# Antibody Fv design against a DUF4351 domain-containing protein

Target, a DUF4351 domain-containing protein from Actinomycetes: MQAGTYEWKSDFALKHIAEGEARGEAKLLLTVLETRGFTIDDDLRERITTCQDHEQLHTWARRATTAESLDEVLS

Starting Fv, with heavy (H:) and light (L:) chains each numbered sequentially: VH: QVQLQESGAELMKPGASVKLSCKTSGYTFTDYGIEWLKQRPGHGLEWVGEIRPGIGFIKYNEKFKGRATFTADTSSNMAYMQLSSLTTEDSAIYYCARGDGKQPGSIAYWGQGTSVTVSS VL: DIVMTQSPSSLSVSAGEKVTLSCKSSQSLLLKLTGKNLLAWYQQKPGQAPKLLIYGASTRASGVPDRFTGSGSGTDFTLTISSVQAEDLAVYYCQNYYSLRYTFGAGTKLELK

A model of the two together, with the target as the first chain:
Amino acid sequence: MQAGTYEWKSDFALKHIAEGEARGEAKLLLTVLETRGFTIDDDLRERITTCQDHEQLHTWARRATTAESLDEVLS
Amino acid sequence: QVQLQESGAELMKPGASVKLSCKTSGYTFTDYGIEWLKQRPGHGLEWVGEIRPGIGFIKYNEKFKGRATFTADTSSNMAYMQLSSLTTEDSAIYYCARGDGKQPGSIAYWGQGTSVTVSS
Amino acid sequence: DIVMTQSPSSLSVSAGEKVTLSCKSSQSLLLKLTGKNLLAWYQQKPGQAPKLLIYGASTRASGVPDRFTGSGSGTDFTLTISSVQAEDLAVYYCQNYYSLRYTFGAGTKLELK
């Protein structure tokens, strides 16, 4: 494998892992929100599931355990 | 078609308990919550609480906590509300209702209501 | 709990008139991420269950005539009926679904002269 191909392969794999991790975090967040009694519409569900910001997802997850509104979670 | 059919009118005495039923059809029962609401003449609508049968979630309005009990039977698609220690203040129409999954929290589907009358 | 305040408590108008019903919340109902106001309007005719008219403050539910228009944002909301018809005689309620504890206004009763 040439160096450029090698870098492409490694970069591609890391990107897929990060996307999978964010997707798993978003799925867990949706579960927590629903368990707390929130109802998530399709637009909001899509915004959460396509979020690639791990720090944002973690912030939302922490808030979801105690918030009394979706805006408190997602602000 | 989504339908919620409620039990018939109840005539009750103070101190008794009543159990109201809500038979659902036209959707997957475990995919949605059931809202319970109270309407007294001159007092508008009051949210009693919600049960989500699919995940075992129950939330009561604090005003009714300890007196209202929600249950559900997923084999028959039935939701129930029991209200104990009845007083004349509990005389009302009680609704079971379901939200629209696309407009969560808004209440698109309503039962016809069950009249409960509490008198000596 | 979020307090929902409706005004007026009752209103008497002639057929064909425009009416505006007010609903104010004790705190903002805006979900900032989506830009949606989590407020609904209901119509309740005598002897009937409530019927959803408006959700998201401004979106008409299916089958609701164009004469019903919801507007407002944050804490101040209105329901406008552009040309009142006889079948619009009802009590109108607003509802918060922003918090986990749903609350309703006391209602506005609409009567025709």
């Amino acid at each position: 494998m040439q160096a450029g191909t090698y870098e492409w392969k490694s970069d591609f794999a890391l990107k897929h892992i990060a996307e999978g991790e964010a997707r798993g975090e978003a799925k867990l967040l949706l579960t927590v929100l629903e368990t707390r009694g929130f109802t998530i519409d399709d637009d909001l569900r899509e915004r959460i599931t396509t979020c690639q910001d791990h720090e944002q997802l973690h912030t939302w997850a922490r808030r979801a355990t105690t918030a009394e509104s979706l805006d408190e979670v997602l602000s | 078609q989504v339908q919620l059919q409620e039990s018939g009118a109840e005539l009750m005495k103070p101190g008794a308990s009543v159990k109201l039923s809500c038979k659902t059809s036209g959707y997957t029962f475990t995919d949605y919550g059931i809202e319970w609401l109270k309407q007294r003449p001159g007092h508008g609508l009051e949210w009693v609480g919600e049960i989500r049968p699919g995940i075992g979630f129950i939330k009561y309005n604090e005003k009714f906590k300890g007196r209202a009990t929600f249950t559900a039977d997923t084999s028959s698609n039935m939701a129930y509300m029991q209200l104990s220690s009845l007083t004349t203040e509990d005389s009302a129409i009680y609704y079971c209702a379901r939200g629209d999954g696309k407009q969560p929290g808004s209440i698109a589907y309503w039962g016809q209501g069950t009249s409960v009358t509490v008198s000596s | 709990d979020i307090v929902m305040t409706q005004s007026p408590s009752s209103l008497s108008v002639s057929a064909g008139e425009k009416v505006t019903l007010s609903c104010k919340s004790s705190q903002s109902l805006l979900l900032k991420l989506t830009g949606k106001n989590l407020l609904a309007w209901y119509q309740q005719k005598p002897g009937q269950a409530p019927k959803l008219l408006i959700y998201g403050a401004s979106t008409r539910a299916s089958g609701v005539p164009d004469r019903f228009t919801g507007s407002g944002s944050g804490t101040d909301f209105t329901l406008t009926i552009s040309s009142v018809q006889a079948e619009d005689l009802a009590v109108y309620y607003c509802q918060n679904y922003y918090s986990l504890r749903y609350t309703f206004g006391a209602g506005t009763k609409l009567e025709l002269k």

All structures and binding changes here are computed predictions, not measurements.

## CDR-H2 and the light-chain loops

Round 1 combines H:K59R and L:Y98N. H:K59 has no lasting target contact, while L:Y98 rests on target S69 and D71. The pair is predicted to strengthen binding and becomes the parent. H:R59 reaches target G37, L:N98 makes a backbone hydrogen bond with L70, and L:L31 picks up L74, though L:K32 loses its salt bridge to D71. Either replacement could be responsible.

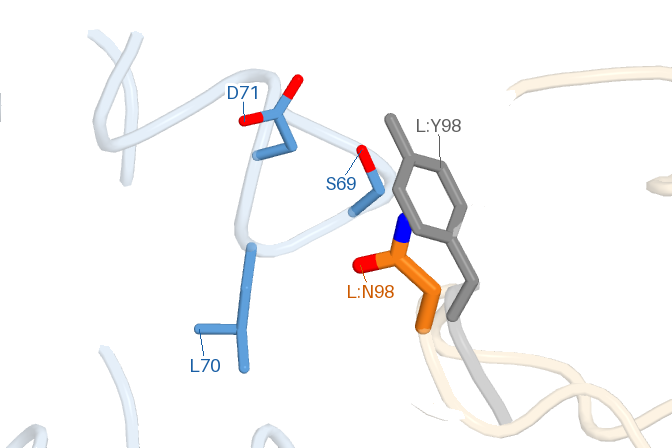
L:Y98N beside target S69, L70 and D71, with the old side chain gray, the new one orange and the target blue. These views use one predicted model apiece and draw its polar contacts as dashes; the discussion ignores those that don't recur across predictions.

Round 2 tries H:R59K, L:T34R and L:L100V. In the parent, H:R59 touches target G37, L:T34 touches L44, and L:L100 lies against R36, G37, F38 and E68, sharing a backbone hydrogen bond with E68. Predicted affinity drops sharply. No reliable pose emerges, so contacts cannot assign the blame.

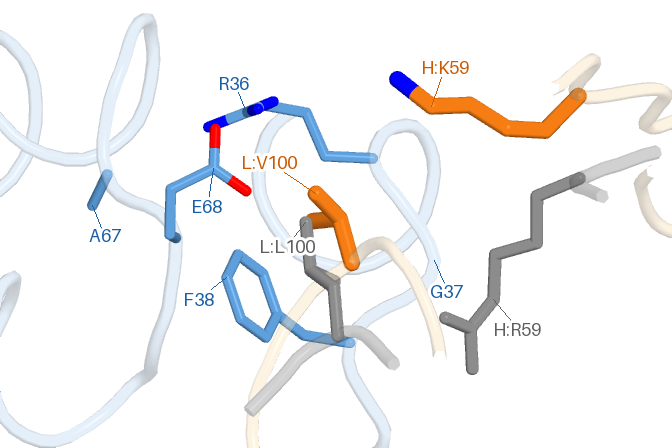
L:L100V and H:R59K with target R36, G37, F38, A67 and E68.

Round 3 makes L:T34L alone, where threonine touches only target L44. The modelled complex binds more favorably, making this the new parent. Leucine covers target D43, L44 and R47, and L:K32 regains its D71 salt bridge. A longer nonpolar side chain probably buries more of this helix face, including the carbon stems of its charged residues.

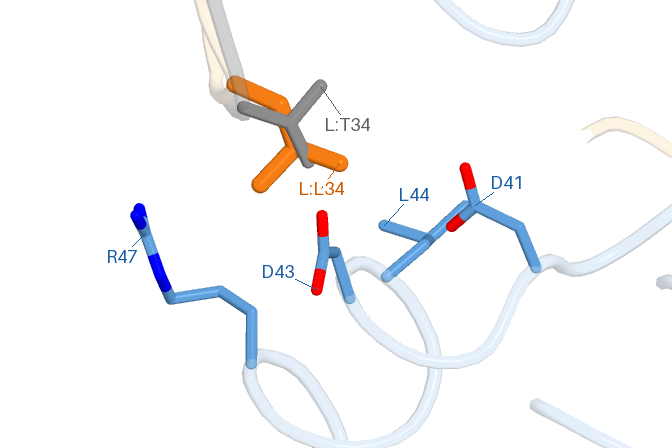
L:T34L with target D41, D43, L44 and R47.

Round 4 pairs H:R52L with L:L38F. H:R52 hydrogen-bonds to the backbone of target E34, G37 and F38, while L:L38 only grazes L70. Predicted recognition is much poorer. L:F38 settles against target L70, but H:L52 holds no contact, and others fall away, including H:Q103's hydrogen bond to D41. Losing arginine's hydrogen-bond donors is the likely cost, though the replacements are not tested separately.

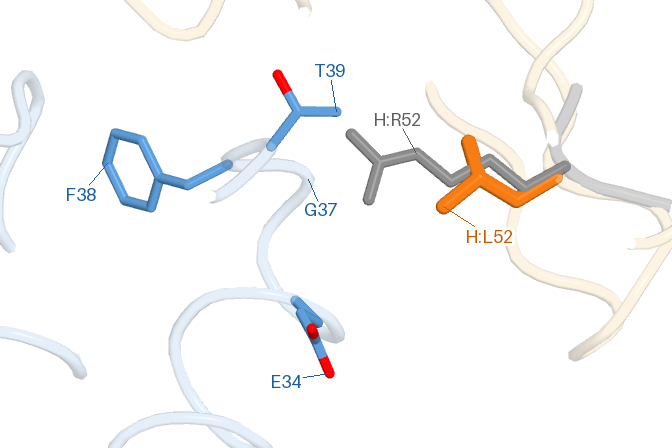
H:R52L with target E34, G37, F38 and T39.

## CDR-L3 and CDR-L1

Round 5 tests L:L100F, replacing the leucine that sits against target R36, G37, F38 and E68. The interface is predicted to be far worse than the parent's. Phenylalanine loses target G37 and the backbone bond to E68, and the H:Q103 bond to D41 also goes. The ring may be too bulky to let the backbones meet.

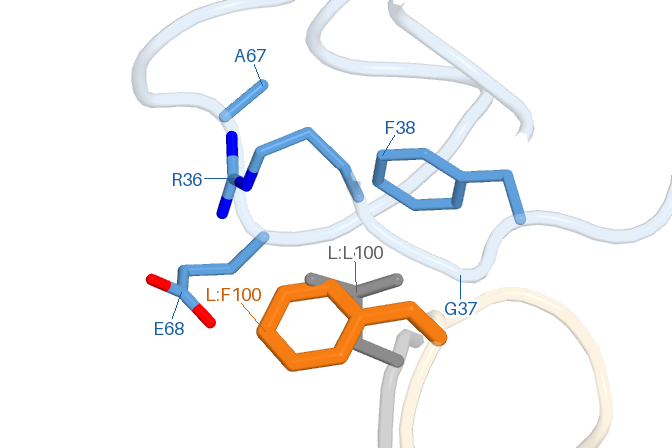
L:L100F with target R36, G37, F38, A67 and E68.

Round 6 brings L:L30T and L:K32L. L:L30 merely brushes target D71, whereas L:K32 holds it through packing, a salt bridge and a backbone hydrogen bond. The variant is expected to be much less able to bind. L:T30 stays peripheral, L:L32 keeps only the backbone bond, and H:Q103 again releases target D41. Removing the charge opposite an aspartate plausibly hurts, but L:L30T may contribute.

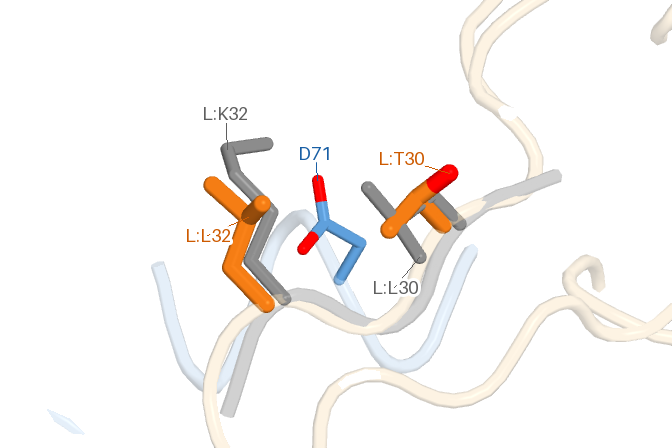
L:K32L and L:L30T near target D71.

Round 7 introduces L:L31F and L:L100Y. L:L31 lies on target L70 and D71, and L:L100 on the patch around F38. Together they greatly weaken predicted binding, and the model finds no convincing pose. Round 5 makes the ring at L:100 the stronger suspect.

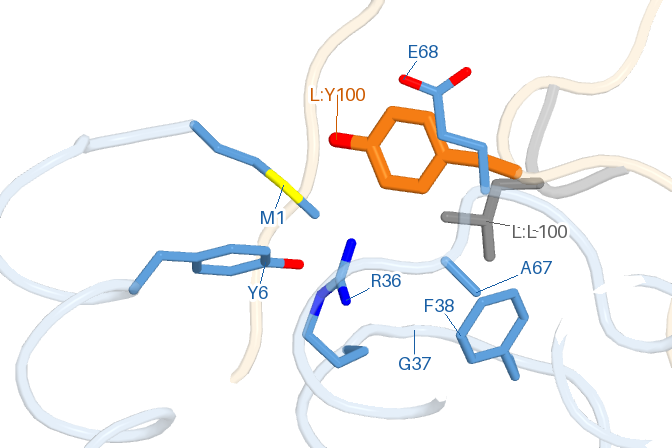
L:L100Y with target residues including R36, G37, F38 and E68.

Round 8 combines L:K36H and L:L100I. L:K36 forms salt bridges with target D41 and D43, and L:L100 has its usual contacts. Computed affinity falls far below the parent's. Histidine touches target D43 but bridges neither aspartate. Isoleucine keeps G37, F38 and the E68 backbone bond, with less packing overall, and L:Y102 gains a hydrogen bond to T39. Both lost charge and altered shape could matter.

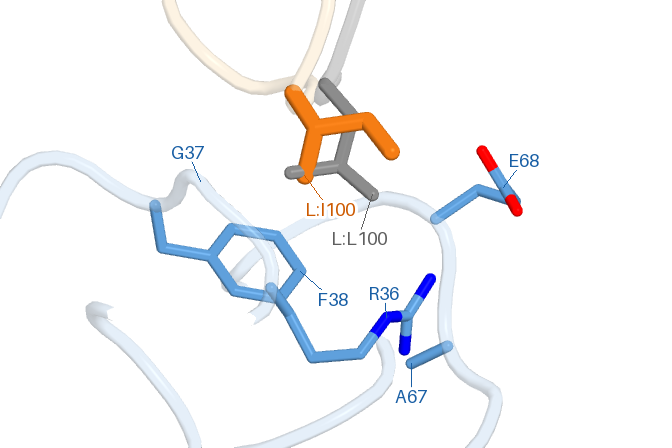
L:L100I with target R36, G37, F38, A67 and E68.

Round 9 pairs L:L100I with L:S99Y, changing that same leucine and a serine that skims target E68 and S69. The variant is predicted to bind less favorably than the parent. Tyrosine packs against both residues, and L:N98 and L:Y102 gain hydrogen bonds, but isoleucine retains only target F38. Branching next to the backbone may suit this site poorly.

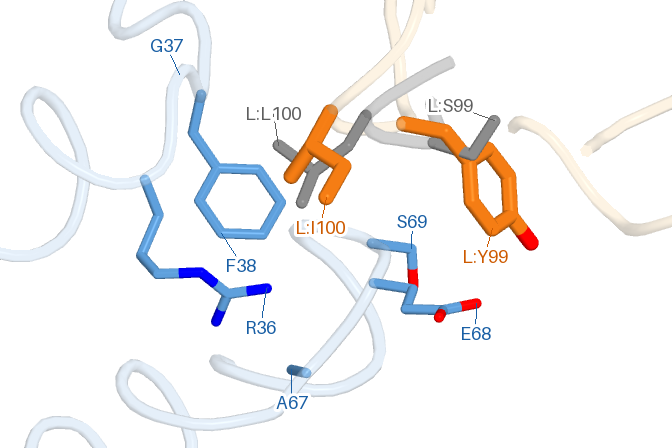
L:L100I and L:S99Y with target R36, G37, F38, E68 and S69.

## CDR-L1 and the heavy-chain contacts

Round 10 makes L:L30H, at a residue that hardly reaches target D71. Modelled recognition is much poorer. Histidine is equally remote, yet L:L31 and L:K32 stop packing on D71, and the L:K32 backbone bond breaks. This suggests that L:L30 supports the loop shape that positions its neighbours.

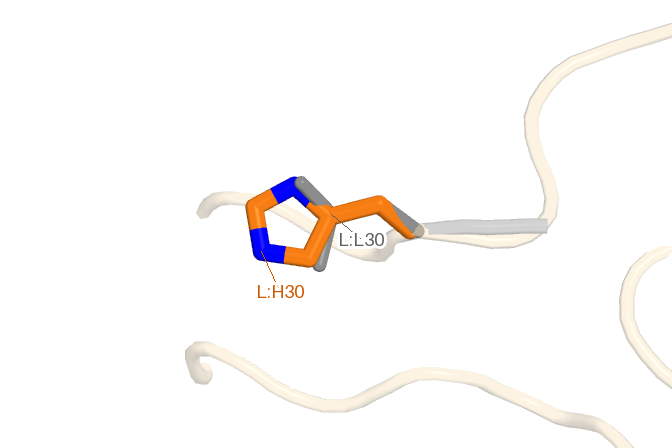
L:L30H, with no target residue close enough to be drawn.

Round 11 tries H:F57L and L:L34N. H:F57 spans target T35, R36 and G37, while L:L34 covers D43, L44 and R47. The predicted interface is far worse. H:L57 keeps only target T35, L:N34 keeps only R47, and L:K32 stops packing on D71. Given round 3, losing nonpolar cover over L44 is a plausible cause.

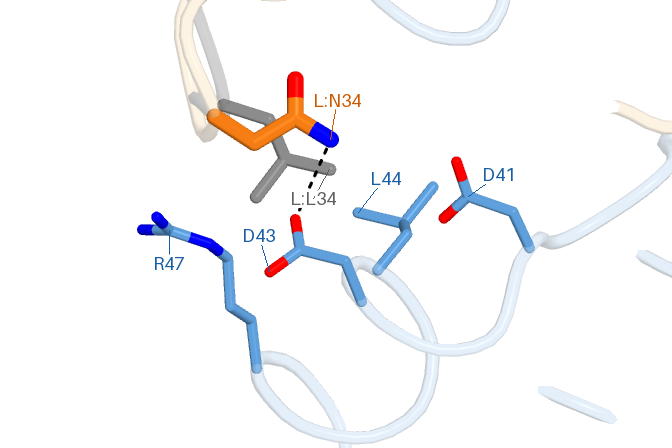
L:L34N with target D41, D43, L44 and R47.

Round 12 combines L:L31Y and L:K36N, replacing the leucine on target L70 and D71 and the lysine bridging D41 and D43. This is expected to leave the Fv far less able to bind. No dependable pose is available to explain it, although asparagine cannot supply lysine's charge.

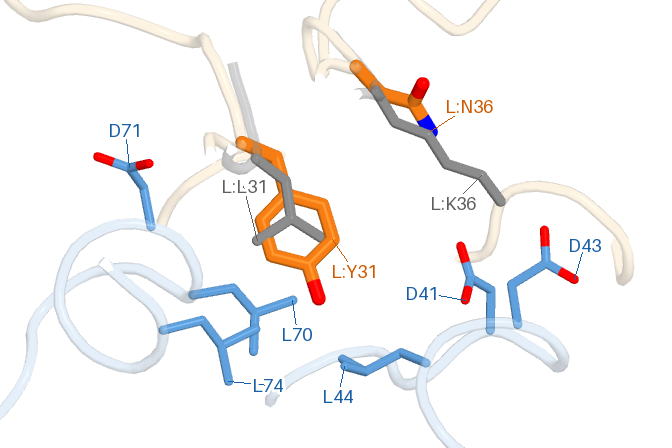
L:L31Y and L:K36N with target D41, D43, L44, L70, D71 and L74.

Round 13 pairs L:L31F with L:S99T. L:L31 contacts target L70 and D71, and L:S99 sits at the fringe of E68 and S69. Predicted binding strengthens, and both replacements enter the parent. Phenylalanine adds target L44 and L74, while threonine stays marginal. H:P104 gains a backbone bond to target T39, and L:L33 leaves W60. The ring probably helps by filling the space among three target leucines, which also points to L:L100Y as the problem in round 7.

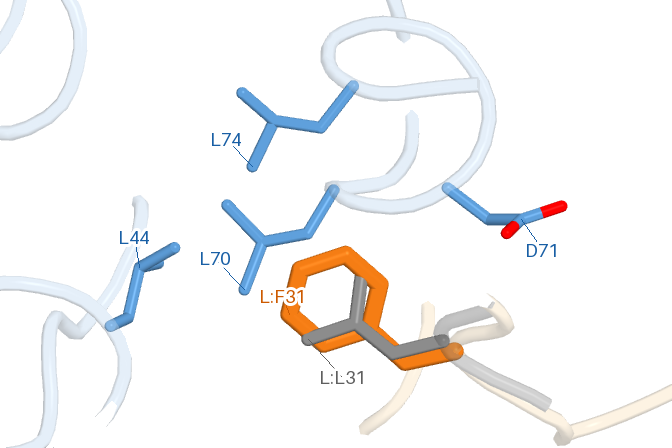
L:L31F with target L44, L70, D71 and L74.

Round 14 makes H:F57L, H:G101S and H:Q103S. H:F57 covers target T35 through G37, H:G101 has no stable contact, and H:Q103 hydrogen-bonds to D41. Predicted affinity rises, so all three carry forward. Leucine touches only target T35, neither serine holds a contact, and H:R52 loses its bond to E34. The contacts do not explain the gain. Still, H:F57L is tolerated here, which shifts suspicion for round 11 toward L:L34N.

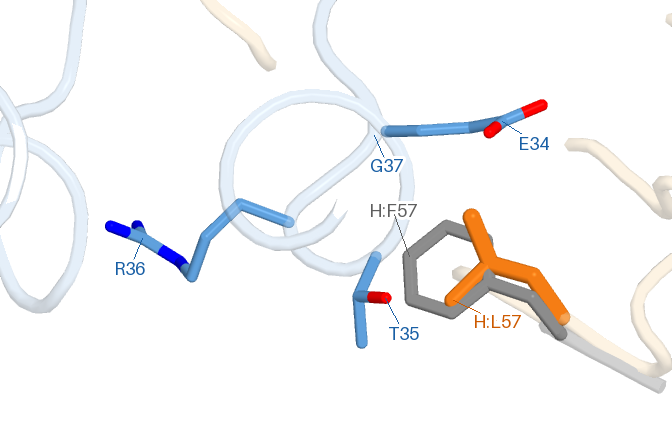
H:F57L with target E34, T35, R36 and G37.

## Around target G37 and the D43 helix

Round 15 tests H:R59N, removing the arginine that leans on target G37. Computed binding is less favorable than the parent's. Asparagine scarcely reaches target R36 and G37, and L:K36 stops packing on D43. Arginine's reach seems useful, since the starting lysine also made no lasting contact.

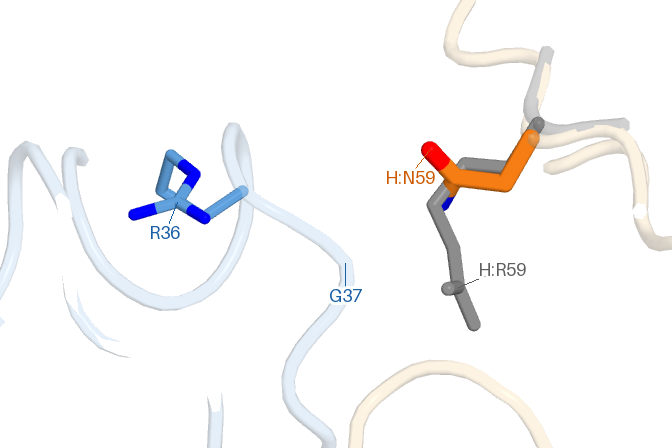
H:R59N with target R36 and G37.

Round 16 combines L:L33A and L:L100V. L:L33 lies against target R47 and L74, and L:L100 against R36, G37, F38 and E68. Recognition is predicted to be poorer than in the parent. Alanine keeps target L74 and bonds to R47 through its backbone. Valine keeps the E68 backbone bond but packs only on F38. Both smaller side chains probably leave surface uncovered.

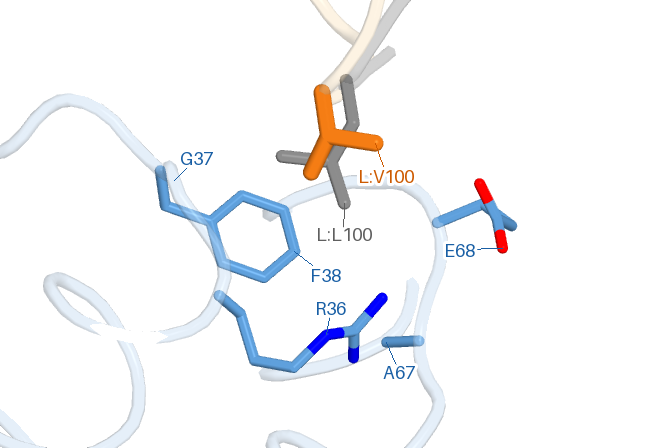
L:L100V with target R36, G37, F38, A67 and E68.

Round 17 makes L:L34K, where leucine now rests on target D43 and L44. The modelled interface is much worse. Lysine keeps L44 and forms salt bridges with D41 and D43, but L:K36 loses D41, and H:P104 loses both its D41 packing and its T39 backbone bond. The added charge appears to compete with existing partners.

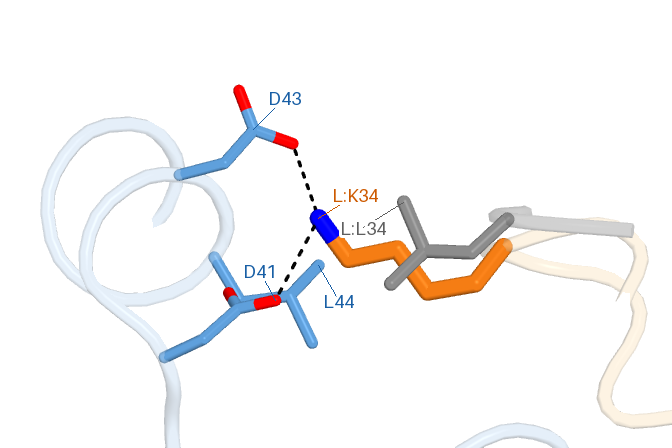
L:L34K with target D41, D43 and L44, the old binder overlaid on the new pose.

## What this target wants

The best design comes from round 14 and is predicted to bind far better than the start, with a confidently modelled interface. It carries H:F57L, H:K59R, H:G101S, H:Q103S, L:L31F, L:T34L, L:Y98N and L:S99T.

Final sequence: VH: QVQLQESGAELMKPGASVKLSCKTSGYTFTDYGIEWLKQRPGHGLEWVGEIRPGIGLIRYNEKFKGRATFTADTSSNMAYMQLSSLTTEDSAIYYCARGDSKSPGSIAYWGQGTSVTVSS VL: DIVMTQSPSSLSVSAGEKVTLSCKSSQSLLFKLLGKNLLAWYQQKPGQAPKLLIYGASTRASGVPDRFTGSGSGTDFTLTISSVQAEDLAVYYCQNYNTLRYTFGAGTKLELK

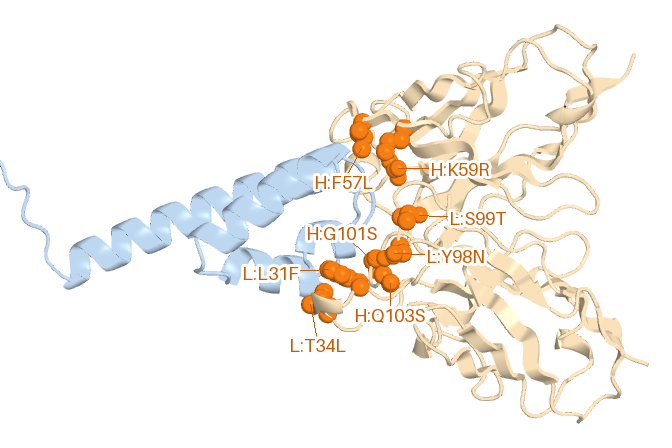
The final complex, with the target pale blue, the binder pale orange and side chains that differ from the start as orange spheres.

The predictions favor nonpolar cover over target L44, L70 and L74, supplied by L:F31, L:L33 and L:L34. Beside it, they favor lysines at L:32 for target D71 and at L:36 for D41 and D43, although these are only tested alongside other replacements.

Around target G37 and F38, they favor H:R52 for backbone hydrogen bonds, H:R59 for reach, and leucine at L:100, which packs there while bonding to the E68 backbone. H:I55, H:L57 and H:P104 complete the interface on target E34, T35, T39 and D41.

The models argue against aromatic or beta-branched residues at L:100, polar or positive residues at L:34, and disturbing L:L30, which seems to matter despite minimal target contact. Even a new salt bridge can be a poor trade when it displaces an existing one.